Side chain changes in a minibinder against a SnoaL-like domain-containing protein

The target was a SnoaL-like domain-containing protein: MTRTPEEERNLNHVLDMFHNVLVPLDSSKVDDYISPDYIQHSQMAPPGVESLKAFLDEKQAESAEAEQHLKRAFVDGDHVILHYHVIRFPSDPGFGVIDIFRLENGLIVEHWDCVQEVPTASPNPHSMF

The starting minibinder was: MDVREYTPQEQQILALDYFLWKVPLAERRLKKAIAAGDEAETRRRLAALKEAKRIYYALLYEN

Folding the sequences together gives this model.
Amino acid sequence: MTRTPEEERNLNHVLDMFHNVLVPLDSSKVDDYISPDYIQHSQMAPPGVESLKAFLDEKQAESAEAEQHLKRAFVDGDHVILHYHVIRFPSDPGFGVIDIFRLENGLIVEHWDCVQEVPTASPNPHSMF
Amino acid sequence: MDVREYTPQEQQILALDYFLWKVPLAERRLKKAIAAGDEAETRRRLAALKEAKRIYYALLYEN
């Protein structure tokens, strides 16, 4: 199945947000991608774009060495899914994230996530990613 | 920090933040101070790690 033009626009919007907002932990571009009315389901933050901006600012200040490494991305209609690895500092095993975004009229309007810490030891020789 | 000053929802958010960020960062900073042989910094970072863990366990068990 090939992507529709709308699906391609939705995927590119979220990927652009990932690279310009999440990877650098940079709150200055949040309003370019995310609706001020967006619905937040993450249990890591209170709702609202101002809470997201505050979270990004705090992490930039305390974890300037943090990295976000995209592993895979999917789109289905108005929903985009990102799978990525967060490293809090160099050599950190880190944690994995699944983000799900819903878009409406070219903006992110809803977000869910799942987070799992990468264990330091595992019986599985394949990495979590 | 006194975790009882926060609502249950705020405590949950704080617990996740301590688990994912604040404790691992404090552990890394302690390891760096030890590796550098900096005794005064090691004492400061050990105290910081102990406090971060105390807060985390308070959020889990004492709330």

All structures and outcomes here were computed predictions, and none was checked in the lab.

The first design combined Q12->I and L20->V in the binder's first helix, and the pair was predicted to be severely damaging. In the starting sequence, which served as the template, Q12 only grazed target Q43, while L20 lay against target M44, F95 and V115 and made a backbone hydrogen bond to target R88. The mutant could not be placed reliably on the target. Valine may have been too short for that hydrophobic patch, but neither mutation was tried alone.

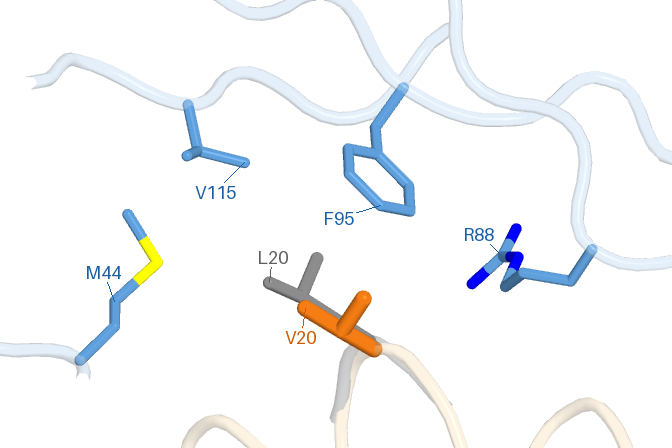
Binder L20->V near target M44, R88, F95 and V115, with the old side chain in gray, the new one in orange and target residues in blue. Each close-up shows one of several predicted models, with close polar atoms joined by dashes; some don't hold up in repeat predictions, and the text doesn't count them.

K22->Y was predicted to impair binding severely. Binder K22 had formed salt bridges with target E58 and E62, despite sitting near the positive target K59. With tyrosine there was no dependable model of the complex, plausibly because a neutral ring could not replace that charge pairing.

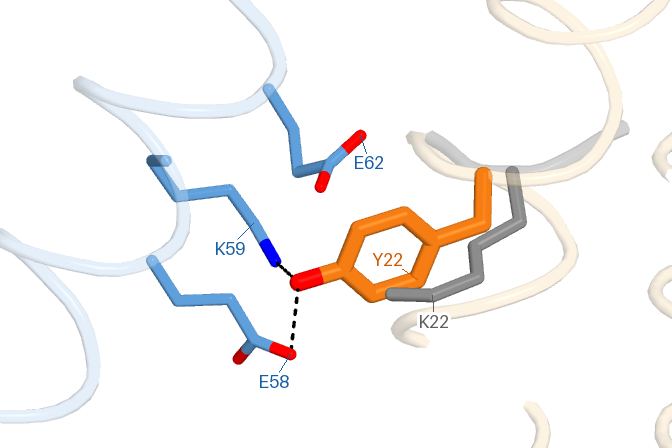
Binder K22->Y beside target E58, K59 and E62.

R28->Y was far superior by the score and became the template. The arginine had formed a salt bridge with target E65 and rested against target F89. Tyrosine kept both partners, now hydrogen bonding to E65, although binder W21 lost its contact with target A66. A ring tipped with a hydroxyl probably suited this pairing of an aromatic and an acidic residue better than a flexible charged chain did.

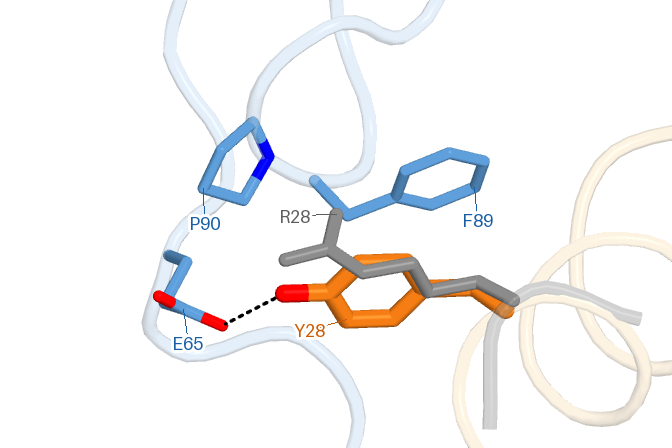
Binder R28->Y with target E65, F89 and P90.

W21->E was predicted to be highly damaging. The tryptophan had nestled among target K59, S63, V86, R88 and F95, and the glutamate design had no convincing bound arrangement. Even with lysine and arginine nearby, an acid apparently could not stand in for the broad indole surface.

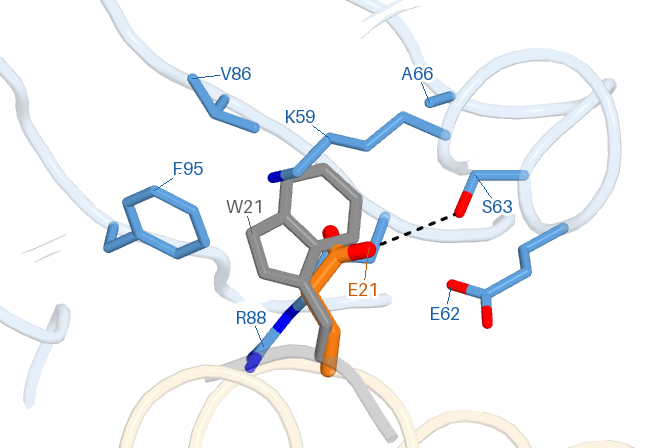
Binder W21->E among target K59, S63, V86, R88 and F95.

Y28->L gave a design far inferior by the score. The tyrosine had engaged target E65 and F89, whereas with leucine the binder's placement became uncertain. Both arginine and tyrosine could donate a hydrogen bond to E65, which suggested that hydrophobic bulk alone was not enough here.

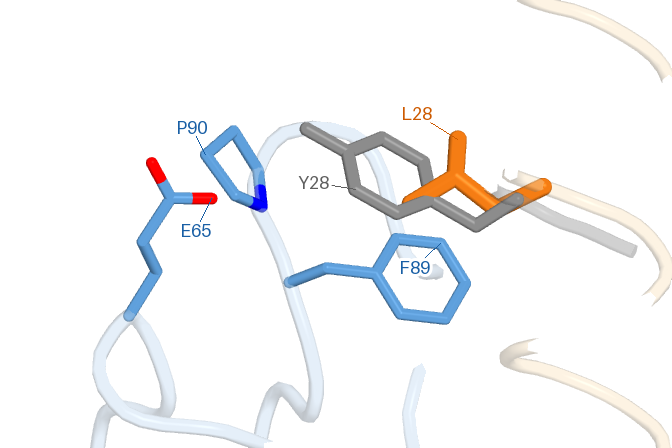
Binder Y28->L beside target E65, F89 and P90.

L25->F was predicted to impair binding greatly. Leucine had sat against target E62 and S63, while phenylalanine left E62 and touched target S63, R88 and F89. Binder P24 and Y28 also gained contacts with target F89 and P90, respectively. The added contacts did not explain the loss, though the larger ring may have disturbed how the helix was seated.

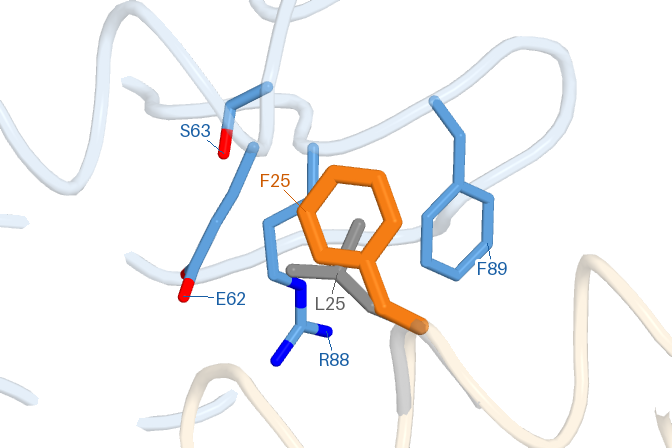
Binder L25->F with target E62, S63, R88 and F89.

I13->Y was predicted to be tolerated, with no real gain, so the template kept isoleucine. Tyrosine covered the same target loop residues, M44, A45 and P46, and also reached target Q43, while binder W21 regained target A66. The loop seemed to have room for a larger side chain without rewarding it.

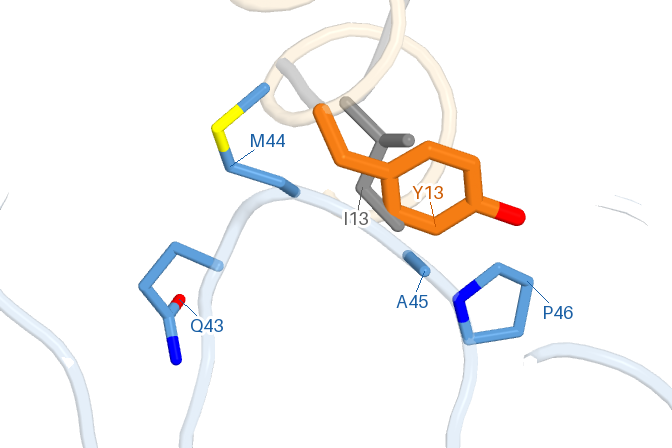
Binder I13->Y near target Q43, M44, A45 and P46.

With K22->R, the design was inferior by the score. Arginine kept the salt bridge to target E58 and stayed near target K59, but lost the bridge to target E62. Binder L25 also lost touch with E62, while W21 picked up target A66. The charge was unchanged, so the shape of the charged group probably mattered too.

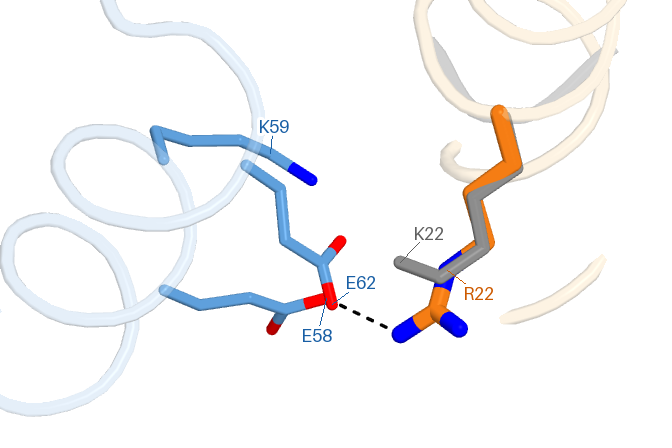
Binder K22->R beside target E58, K59 and E62.

Together, K22->R and L25->E were predicted to be very damaging. This time arginine bridged both target E58 and E62. Binder E25 gave up leucine's contact with E62, hydrogen bonded to target S63 and touched target F89. Despite some new contacts elsewhere, binder Y28 lost its hydrogen bond to target E65, and binder R29 lost its bond to the E62 backbone. An extra acid near those glutamates may have been unfavorable, but L25->E was never isolated.

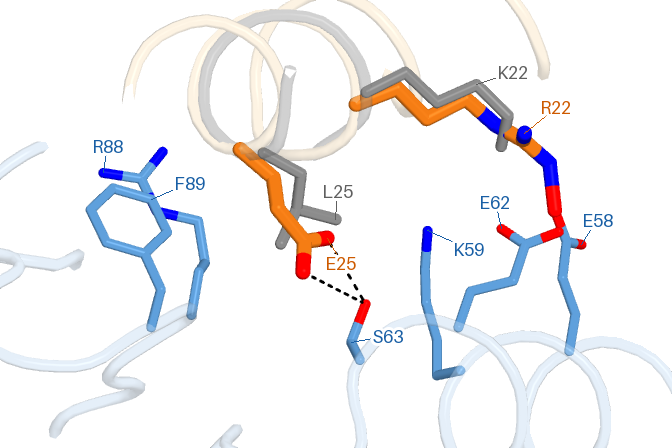
Binder L25->E and K22->R with target E58, K59, E62, S63, R88 and F89.

F19->N left the score about level and was not carried forward. In the template, phenylalanine only brushed target R88. Asparagine made similarly faint contact with target E117, which binder L20 now lay against. Position 19 appeared to be at the edge of the interface.

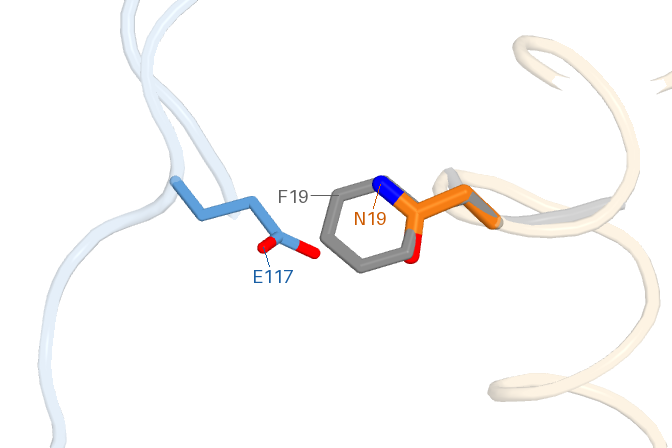
Binder F19->N near target E117.

W21->V was predicted to impair binding. Valine only skimmed target K59, E62, S63 and R88, and did not reach V86 or F95 as tryptophan had. Binder L20 lost target V115, L25 shifted from target S63 to F89, and Y28 lost its hydrogen bond to target E65. Along with the glutamate result, this pointed to a site that needed filling with a large side chain.

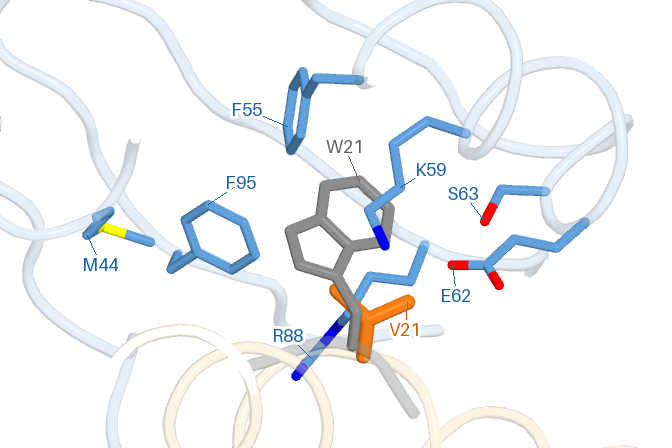
Binder W21->V among target K59, E62, S63, R88 and F95.

D17->S came out inferior by the score. Aspartate had formed a salt bridge with target K59 while lying close to the acidic target E58 and E62. Serine removed that like-charge crowding but offered K59 only a hydrogen bond. The salt bridge seemed to be worth more than the repulsion cost.

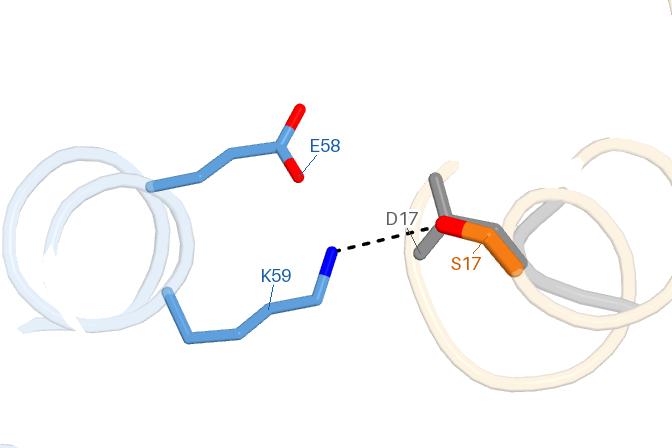
Binder D17->S beside target E58 and K59.

The design carrying D17->L and R29->Y was also inferior to the template by the score. Leucine traded the salt bridge with target K59 for hydrophobic contact with target M44 and F55, while Y29 preserved arginine's hydrogen bond to the backbone of target E62. Loss of the bridge would fit the serine result, although the two mutations could not be separated.

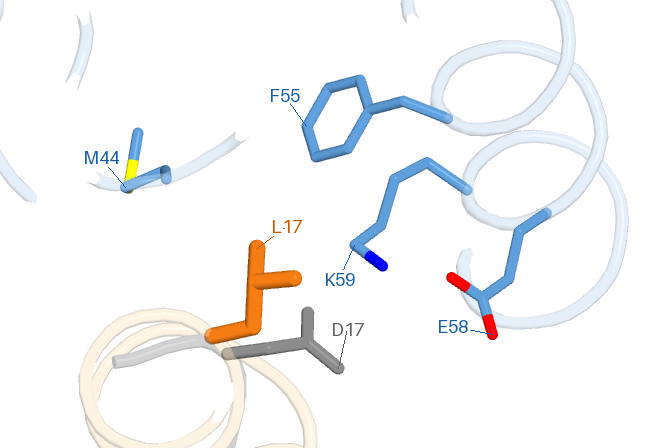
Binder D17->L with target M44, F55, E58 and K59.

R29->H was predicted to be neutral, and the template stayed unchanged. Histidine lost the hydrogen bond to the backbone of target E62 and found no lasting partner, while binder Y28 gained contact with target P90. That bond probably contributed little, or the new contact made up for it.

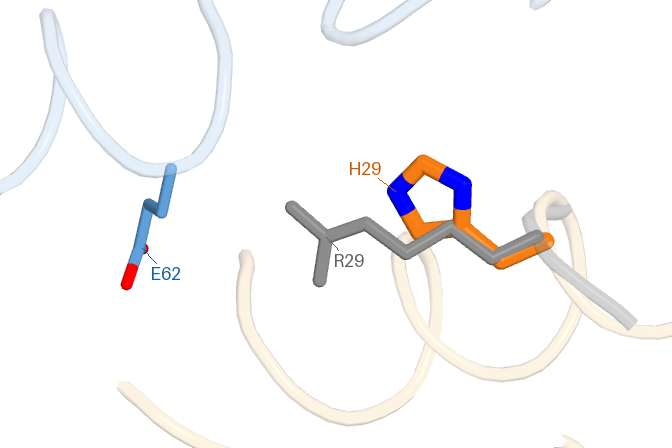
Binder R29->H near target E62.

F19->A was predicted to be tolerated but brought no advantage and was not kept. Alanine gave up the faint contact with target R88, and binder L20 again settled against target E117. As with asparagine, the ring at position 19 looked dispensable.

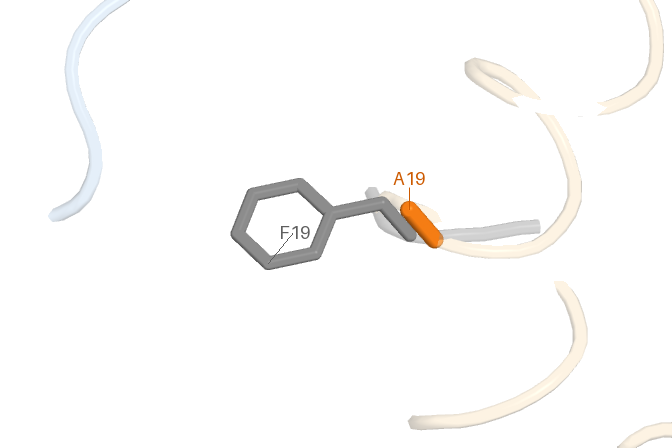
Binder F19->A, with no target residue near enough to be drawn.

L16->A was predicted to improve binding, and this design became the template. Leucine had touched target Q43 and M44, whereas alanine touched only M44. Binder L20 lost its own contact with M44, and W21 regained target A66. A smaller side chain may have let the helix sit more comfortably against the loop, although the contacts alone did not establish that.

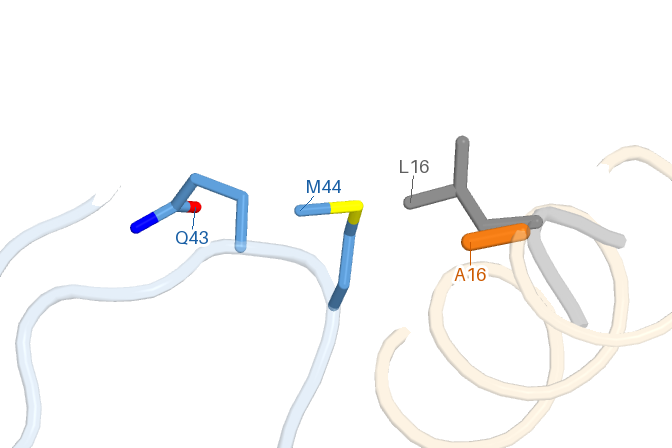
Binder L16->A beside target Q43 and M44.

Adding I13->V and F19->K was predicted to be advantageous, and both mutations entered the template. Valine retained isoleucine's contacts with target M44, A45 and P46. F19 had by then been resting against target E117, while lysine only grazed E117 and target R88. Binder Q12 gained a hydrogen bond to the backbone of target Q43, and L20 gained contact with E117. A closer fit at the loop or a positive charge near E117 could have helped, but neither mutation could be credited alone.

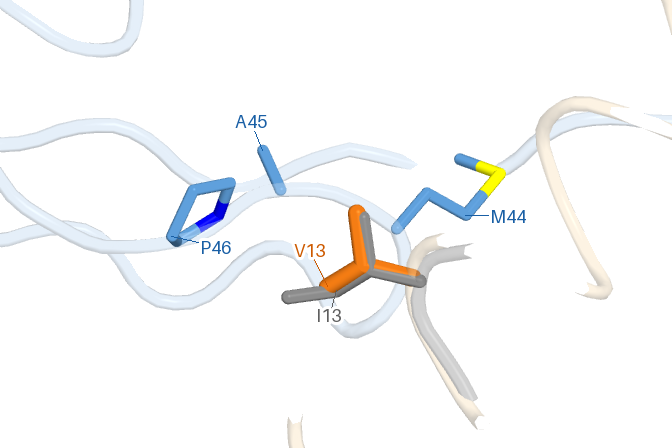
Binder I13->V with target M44, A45 and P46.

K22->N was predicted to be damaging. Asparagine lost the salt bridges to target E58 and E62 and scarcely reached target K59, while binder L25 came away from target E62 and S63. A short neutral side chain presumably lacked both the reach and the charge to hold this part of the target helix.

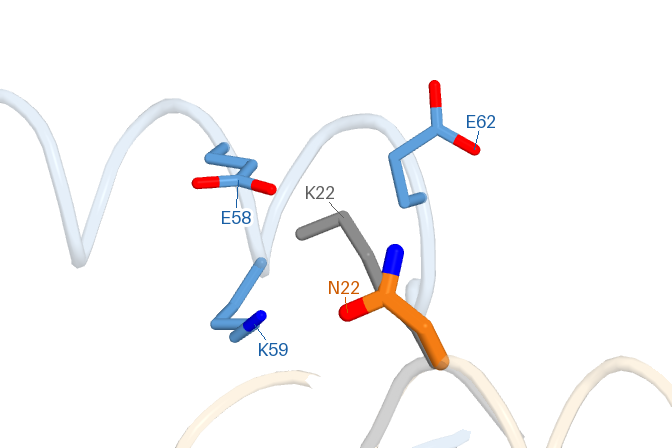
Binder K22->N near target E58, K59 and E62.

L20->Y was about equal to the template by the score, so leucine stayed. Tyrosine kept the contacts with target F95, V115 and E117 and the backbone hydrogen bond to target R88, and added target M44. The patch apparently accepted a larger side chain but gained little from it.

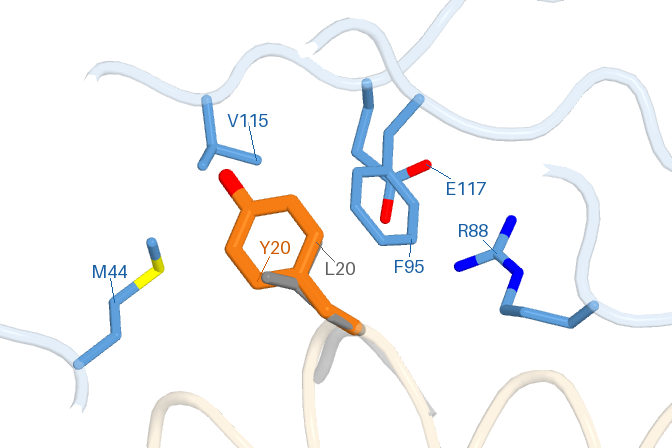
Binder L20->Y among target M44, R88, F95, V115 and E117.

The best design overall carried I13->V, L16->A, F19->K and R28->Y. It was far superior to the start by the score, and its interface was modelled with confidence. Its sequence was: MDVREYTPQEQQVLAADYKLWKVPLAEYRLKKAIAAGDEAETRRRLAALKEAKRIYYALLYEN

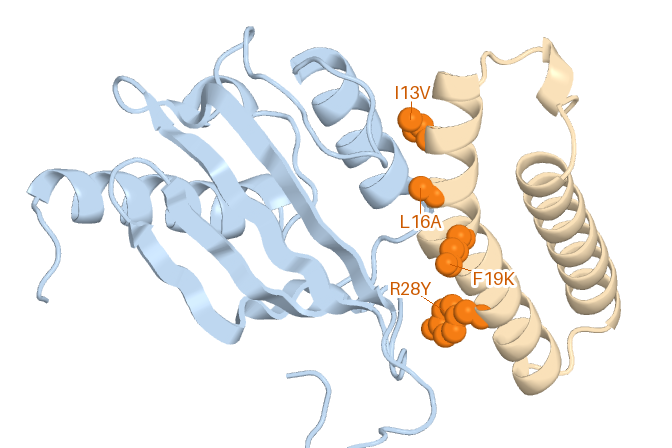
The whole final complex, with the target in pale blue, the binder in pale orange and the side chains that differ from the start as orange spheres.

Against this target, the predictions favored a single binding helix with a hydrophobic center and specific polar partners around it. At the center, they favored binder W21 against target V86, R88 and F95, with leucine or tyrosine at position 20 over target F95 and V115. Alongside, they favored binder D17 for target K59, K22 for target E58 and E62, and leucine at 25. The largest gain came from tyrosine at 28, which offered a ring to target F89 and a hydrogen bond to target E65.

Near the target's Q43 to P46 loop, alanine was preferred to leucine at binder position 16, and valine at 13 did well when paired with lysine at 19. Otherwise, positions 13, 19 and 29 were forgiving of the single mutations tried. The predictions argued against shrinking or charging W21, replacing K22 even with arginine, removing the acid at 17, putting phenylalanine or probably glutamate at 25, and using a purely aliphatic side chain at 28.